# Tuning a minibinder for ribosomal RNA large subunit methyltransferase H

The target is ribosomal RNA large subunit methyltransferase H from Gluconacetobacter diazotrophicus.

Target sequence: MRLIAVGRMKDRVERDLFQRYAERLSPRLDLVEVAEGRGAPAEIKRREGQALLSALPDRAFAVALDEGGRAHDSLAFARVLERWLGLSRPVCFLVGGAEGLDGPVLARADDTLSLGPMTWPHMLIRGLLAEQLYRARAIASGHPYHRAGRPA

Starting binder: GAEELIRRAQRLLESADNPELAELYREVLRRLTAFEGNPDFEEWLDSFVEFMADDLEEDRRRRRRRQ

Every structure and binding effect described here is a computed prediction, not a measurement.

Variant 1. What does Asp40Tyr do? The binder's Asp40, in its third helix, rests against the target's loop residue Pro117. Prediction: the mutation is expected to help, and it becomes the running best. Tyrosine reaches the target's Gly116 as well as Pro117, perhaps because a broad ring covers more of the loop. Elsewhere, the binder's Asn38 gains the target's Trp120, while contacts with the target's Leu124 and Arg150 are lost.

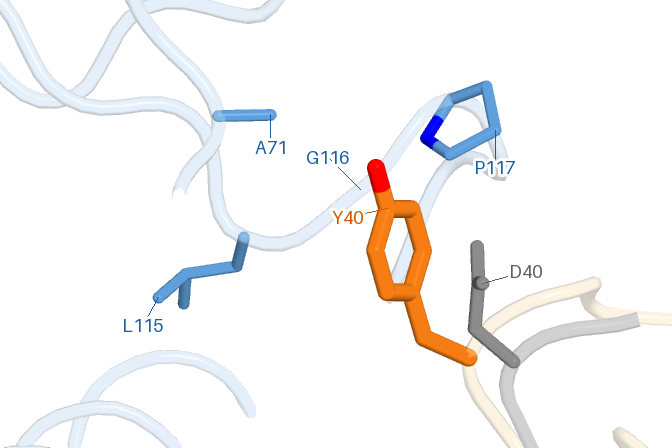
Asp40Tyr near the target's Gly116 and Pro117, with the old binder laid onto the new pose, the old side chain gray, the new one orange and target residues blue. Throughout, dashed lines are the polar contacts of just the one model drawn; the discussion ignores those that don't recur across predictions.

Variant 2. How about Tyr25Lys+Glu50Asp? Tyr25, in the binder's second helix, grazes the target's Leu17 and Arg20, and Glu50, in the third, leans on the target's Tyr145. Prediction: this pair is expected to hurt badly and is dropped. Lys25 hydrogen-bonds to the target's Tyr21 and Asp50 forms a salt bridge with its Arg147, but the binder shifts and loses contacts with the target's Trp120, Leu128 and Arg20. The new polar links may not repay that lost packing.

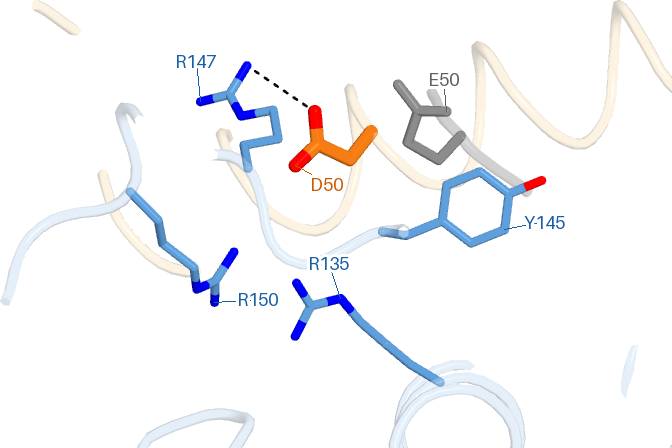
Glu50Asp with the target's Arg135, Tyr145, Arg147 and Arg150.

Variant 3. What happens with Tyr25Phe+Arg31Met? Tyr25 has only those glancing contacts, while Arg31, on the same binder helix, forms a salt bridge with the target's Asp11 and lies against its Val13. Prediction: an expected gain in binding makes this the running best. Phe25 brushes the target's Leu17 and Tyr21, and Met31 gives up the salt bridge to nestle against Val13 and Met123. The pose shifts, bringing the binder's Leu24 onto the target's Leu17, Leu32 onto Leu124, and Glu27 into a salt bridge with Arg12, though some loop contacts go. A greasier helix face plausibly suits this nonpolar patch, but neither mutation can take the credit alone.

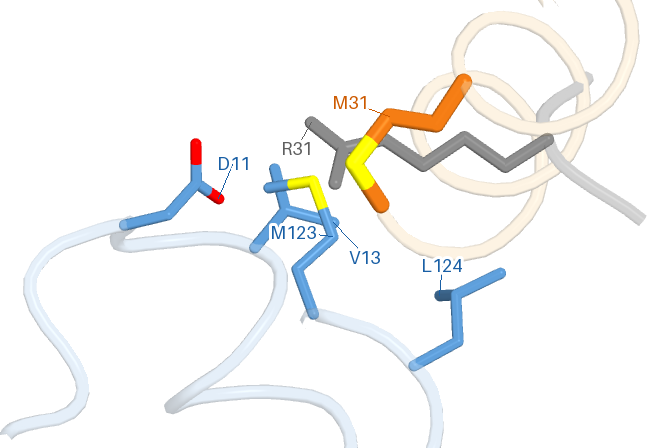
Arg31Met with the target's Asp11, Val13, Met123 and Leu124.

Variant 4. Does Phe35Arg matter? Phe35, in the binder's second helix, sits against the target's Pro121. Prediction: binding is expected to stay about the same, so the running best stands. Arginine keeps the contact, probably because its long carbon stem can substitute for the ring. The binder's Trp44 gains a hydrogen bond to the target's Thr119 backbone, while two other loop contacts disappear.

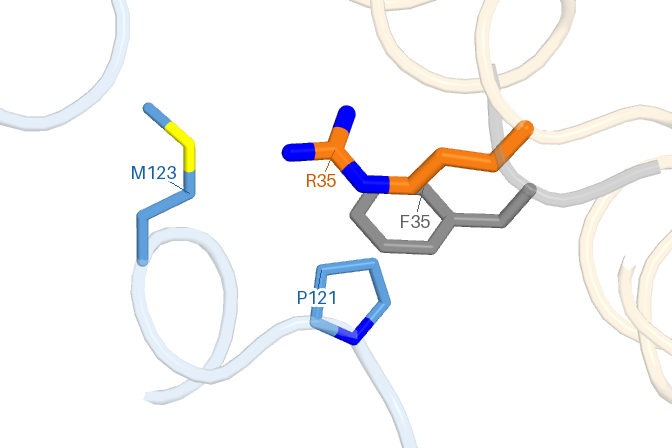
Phe35Arg beside the target's Pro121 and Met123.

Variant 5. What comes of Glu50Asn+Glu58Asp? The binder's Glu50 now has no lasting target contact. Glu58, further along the third helix, forms a salt bridge with the target's Arg24, hydrogen-bonds to Tyr134 and His143, and lies against Tyr145. Prediction: little change is expected, and the pair is not kept. Asn50 stays unengaged, and the shorter Asp58 loses both hydrogen bonds but retains Arg24 and Tyr145. That suggests the charge may matter more than the extra reach.

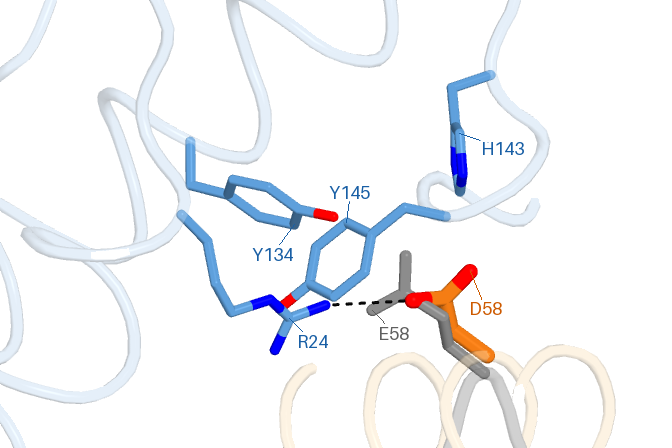
Glu58Asp among the target's Arg24, Tyr134, His143 and Tyr145.

Variant 6. What about Leu24Lys+Val28Ala? Both sit on the binder's second helix, Leu24 against the target's Asp16 and Leu17, and Val28 against Leu17. Prediction: the mutations are expected to hurt, and both are left behind. The binder adopts a different pose, in which the new residues only skim the target around Val13 and Met123. Adding a charge and shrinking a side chain likely removes the nonpolar cover that Leu17 had.

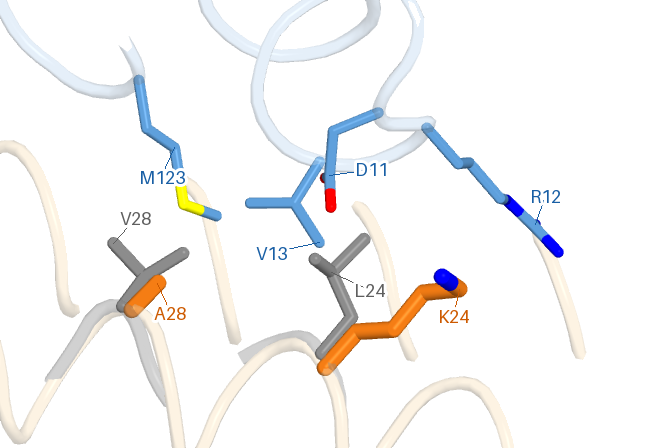
Leu24Lys+Val28Ala near the target's Asp11, Arg12, Val13 and Met123, with the old binder laid onto the new pose.

Variant 7. Where does Phe35Tyr+Ala53Ser lead? The binder's Phe35 touches the target's Pro121, and Ala53, in the third helix, has no regular partner on the target. Prediction: the expected effect is neutral, leaving the running best in place. Tyr35 holds the proline and Ser53 stays free, so the two added hydroxyls appear to offer the target nothing new.

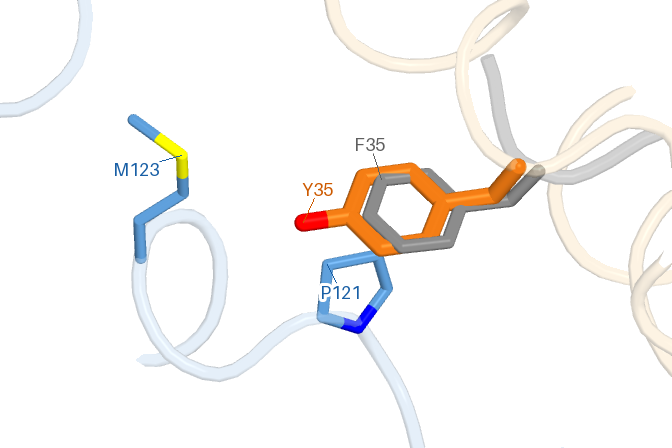
Phe35Tyr beside the target's Pro121 and Met123.

Variant 8. What is the effect of Trp44Lys+Asp46Arg? Trp44, in the binder's third helix, spreads across the target's Pro117, Thr119, Trp120 and Pro121, whereas Asp46 makes no lasting contact. Prediction: a large loss in binding is expected, and the variant is discarded. Lys44 hydrogen-bonds to the backbone of the target's Pro117 and Met118 and touches Trp120, while Arg46 stays unengaged. The likelier culprit is losing the tryptophan, since a thin chain cannot reproduce its broad, flat surface.

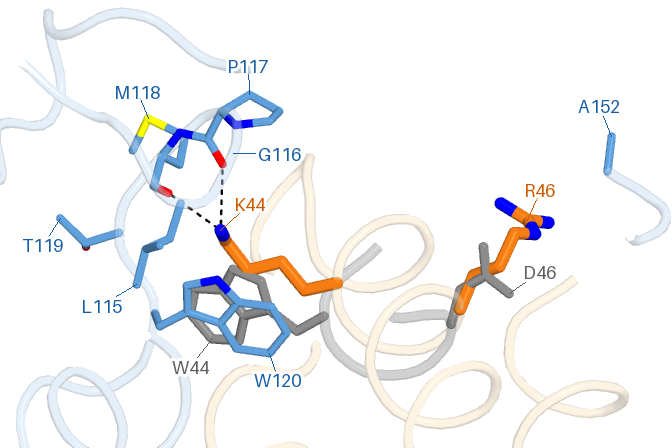
Trp44Lys+Asp46Arg with the target's stretch from Leu115 to Trp120 and its Ala152.

Variant 9. How does Arg8Asn+Tyr40Glu+Glu50Lys+Glu58Asp fare? The binder's Arg8, in the first helix, and Glu50 lack stable target contacts. Tyr40 lies on the target's Pro117 and Met118, and Glu58 engages its Arg24, Tyr134, His143 and Tyr145. Prediction: the set is expected to hurt severely and is not carried forward. No reliable pose emerges, so contacts cannot explain the result. Asp58 was tolerated in variant 5, which points toward the other mutations or their combination. Lys50, for instance, might be repelled by the target's nearby arginines.

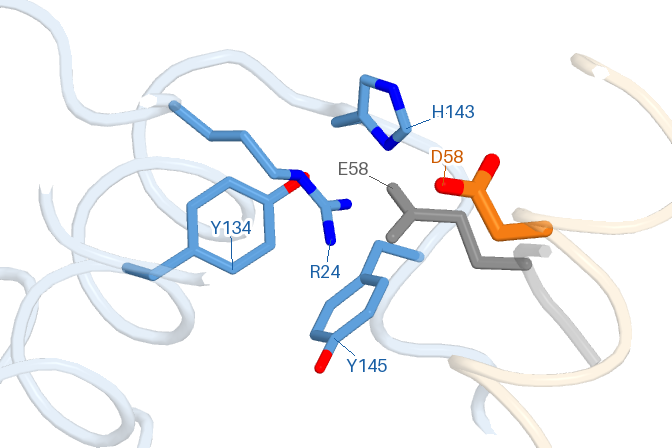
Glu58Asp with the target's Arg24, Tyr134, His143 and Tyr145.

Variant 10. What follows from Tyr40Asp+Asp46Arg+Phe51Ile+Glu57Ala? All four are in the binder's third helix. Tyr40 touches the target's Pro117 and Met118, Phe51 meets its Leu17, Tyr21, Leu128 and Glu131, and Asp46 and Glu57 have no settled contacts. Prediction: together they are expected to help, giving a new running best. The restored Asp40 touches Met118, and both it and the binder's Trp44 hydrogen-bond to the target's Thr119 backbone. Ile51 keeps only Glu131, while Arg46 and Ala57 remain free. The backbone bonds may outweigh the lost ring contacts in this setting, although no mutation is isolated.

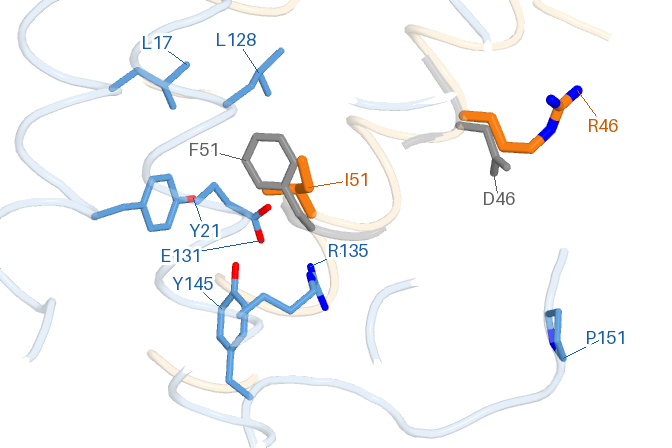
Phe51Ile and Asp46Arg with target residues including Leu17, Tyr21, Leu128 and Glu131.

Variant 11. And Leu24Gln+Phe35Ser? The binder's Leu24 covers the target's Asp16 and Leu17, and Phe35 covers its Pro121. Prediction: binding is expected to suffer greatly, so the running best is unchanged. The binder cannot be placed with confidence. Both mutations replace nonpolar side chains with polar ones, which could loosen the second helix at two points at once.

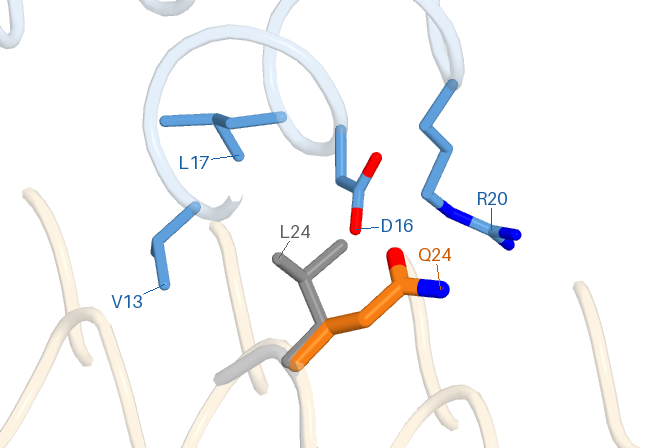
Leu24Gln near the target's Val13, Asp16, Leu17 and Arg20, with the variant laid onto the earlier design's pose.

Variant 12. What does Glu27Phe+Glu58Asn bring? The binder's Glu27, in the second helix, pairs with the target's Arg12 and touches Val13, while Glu58 pairs with its Arg24 and hydrogen-bonds to Tyr134 and His143. Prediction: these mutations are expected to hurt a great deal and are set aside. The pose is too uncertain to read. Removing two acids that each face a target arginine is a plausible cause, as is the bulk of the new ring.

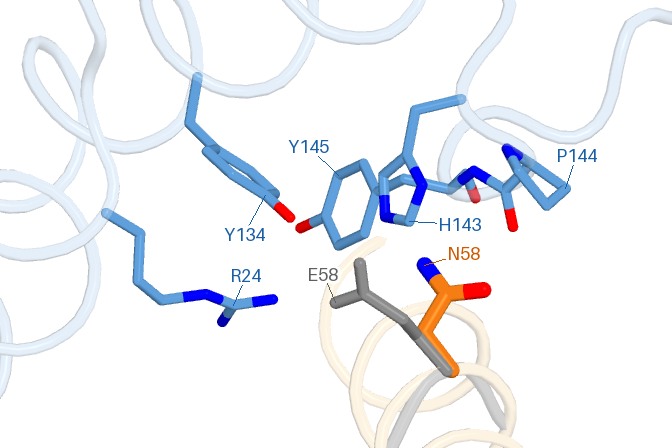
Glu58Asn near the target's Arg24, Tyr134, His143 and Tyr145, with the variant laid onto the earlier design's pose.

Variant 13. What if the mutations are Leu24Phe+Phe48Ile? The binder's Leu24 rests on the target's Asp16 and Leu17, and Phe48, in the third helix, just reaches its Trp120. Prediction: a steep fall in expected binding rules the pair out. Again there is no dependable pose. Both replacements are nonpolar, so shape may be the issue: a ring could crowd position 24, or Phe48 could be supporting the binder's own fold.

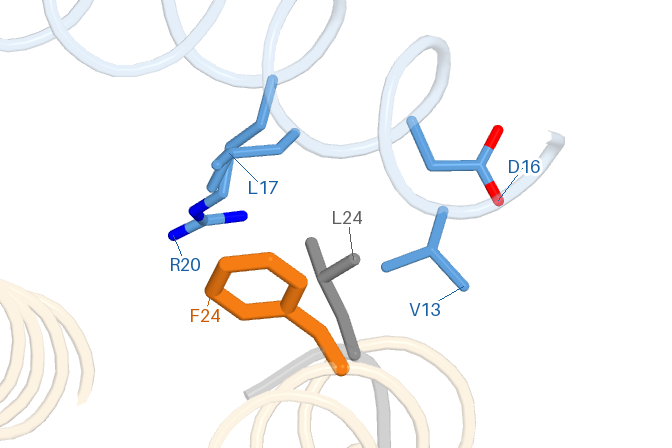
Leu24Phe near the target's Val13, Asp16, Leu17 and Arg20, with the variant laid onto the earlier design's pose.

Variant 14. How does Ser47Asp+Phe48Val turn out? The binder's Ser47 sits against the target's Trp120, which Phe48 touches lightly. Prediction: this variant is expected to hurt heavily and is not kept. In a different pose, Asp47 forms salt bridges with the target's Arg20 and Arg150 and a hydrogen bond with Tyr21, while Val48 meets Leu17 and Leu124. Attractive as these contacts look, they may come at the cost of the earlier fit.

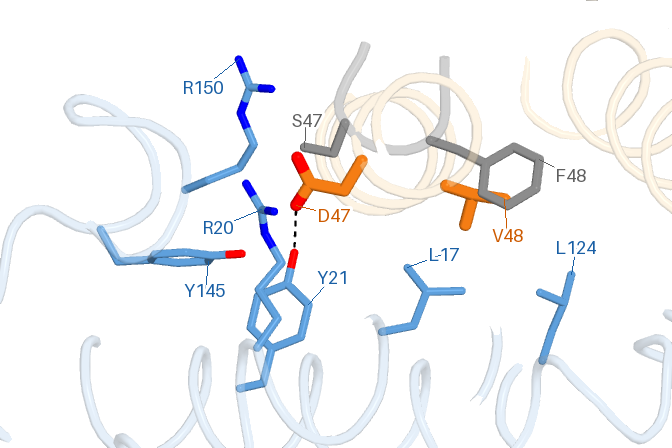
Ser47Asp+Phe48Val with target residues including Leu17, Arg20, Tyr21, Leu124 and Arg150, with the old binder laid onto the new pose.

Variant 15. What about Phe35Arg+Glu43Gly? The binder's Phe35 lies on the target's Pro121, and Glu43, in the third helix, skims its Pro117 and Met118. Prediction: the pair is expected to help and takes over as the running best. Arg35 keeps Pro121, Gly43 brushes Met118, and the binder's Val28 gains the target's Leu124. Phe35Arg alone was neutral in an earlier design, which hints at a role for Gly43 or the combination, but the contacts give no clear explanation.

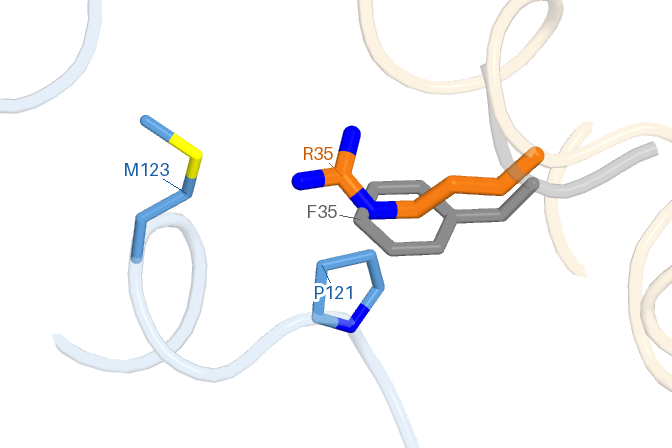
Phe35Arg next to the target's Pro121 and Met123.

Variant 16. Does Glu27Gln make a difference? In the running best, the binder's Glu27 lies against the target's Val13. Prediction: no real change is expected, and the mutation is not adopted. Gln27 preserves the contact, though the binder's Asp55 loses its salt bridge to the target's Arg24. Position 27 appears not to need its charge here.

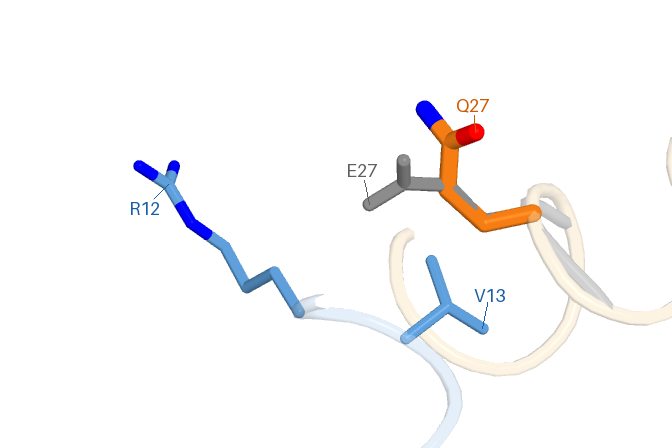
Glu27Gln beside the target's Arg12 and Val13.

The best design overall is variant 15, which has a confidently modelled interface and is predicted to bind far better than the start. It carries Tyr25Phe+Arg31Met+Phe35Arg+Glu43Gly+Asp46Arg+Phe51Ile+Glu57Ala, with position 40 back at aspartate.

Final binder: GAEELIRRAQRLLESADNPELAELFREVLRMLTAREGNPDFEGWLRSFVEIMADDLAEDRRRRRRRQ

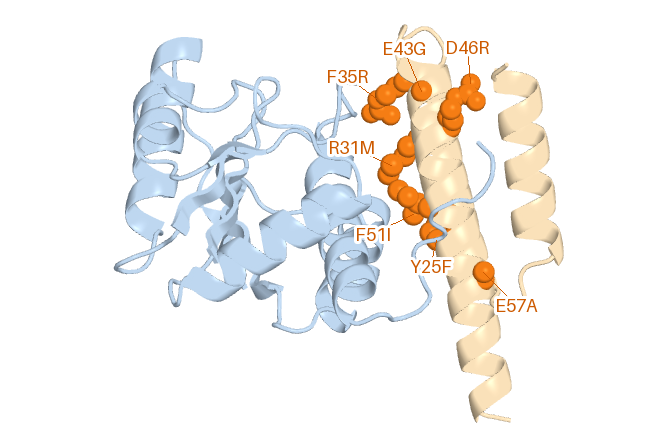
The final complex, with the target pale blue, the binder pale orange and the side chains that differ from the start as orange spheres.

So what does this target want? The predictions favor a nonpolar face on the binder's second helix, with Leu24, Val28, Met31 and Leu32 covering the target's Val13, Leu17, Met123 and Leu124. At binder position 35, a ring or a long arginine serves against the target's Pro121. Along the target's loop from Met118 to Pro121, they favor the binder's broad Trp44, with both Trp44 and Asp40 hydrogen-bonding to the Thr119 backbone.

Further along the third helix, the favored design offers acids to the target's arginines: Glu50 and Asp54 meet Arg150, Asp54 also meets Arg135, Asp55 meets Arg20 and Arg24, and Glu58 meets Arg24.

The predictions argue against replacing the binder's Leu24 or Trp44, shrinking Phe48, or neutralizing position 58, though each of these was tried only alongside other mutations. They also caution against new salt bridges that come at the price of established packing.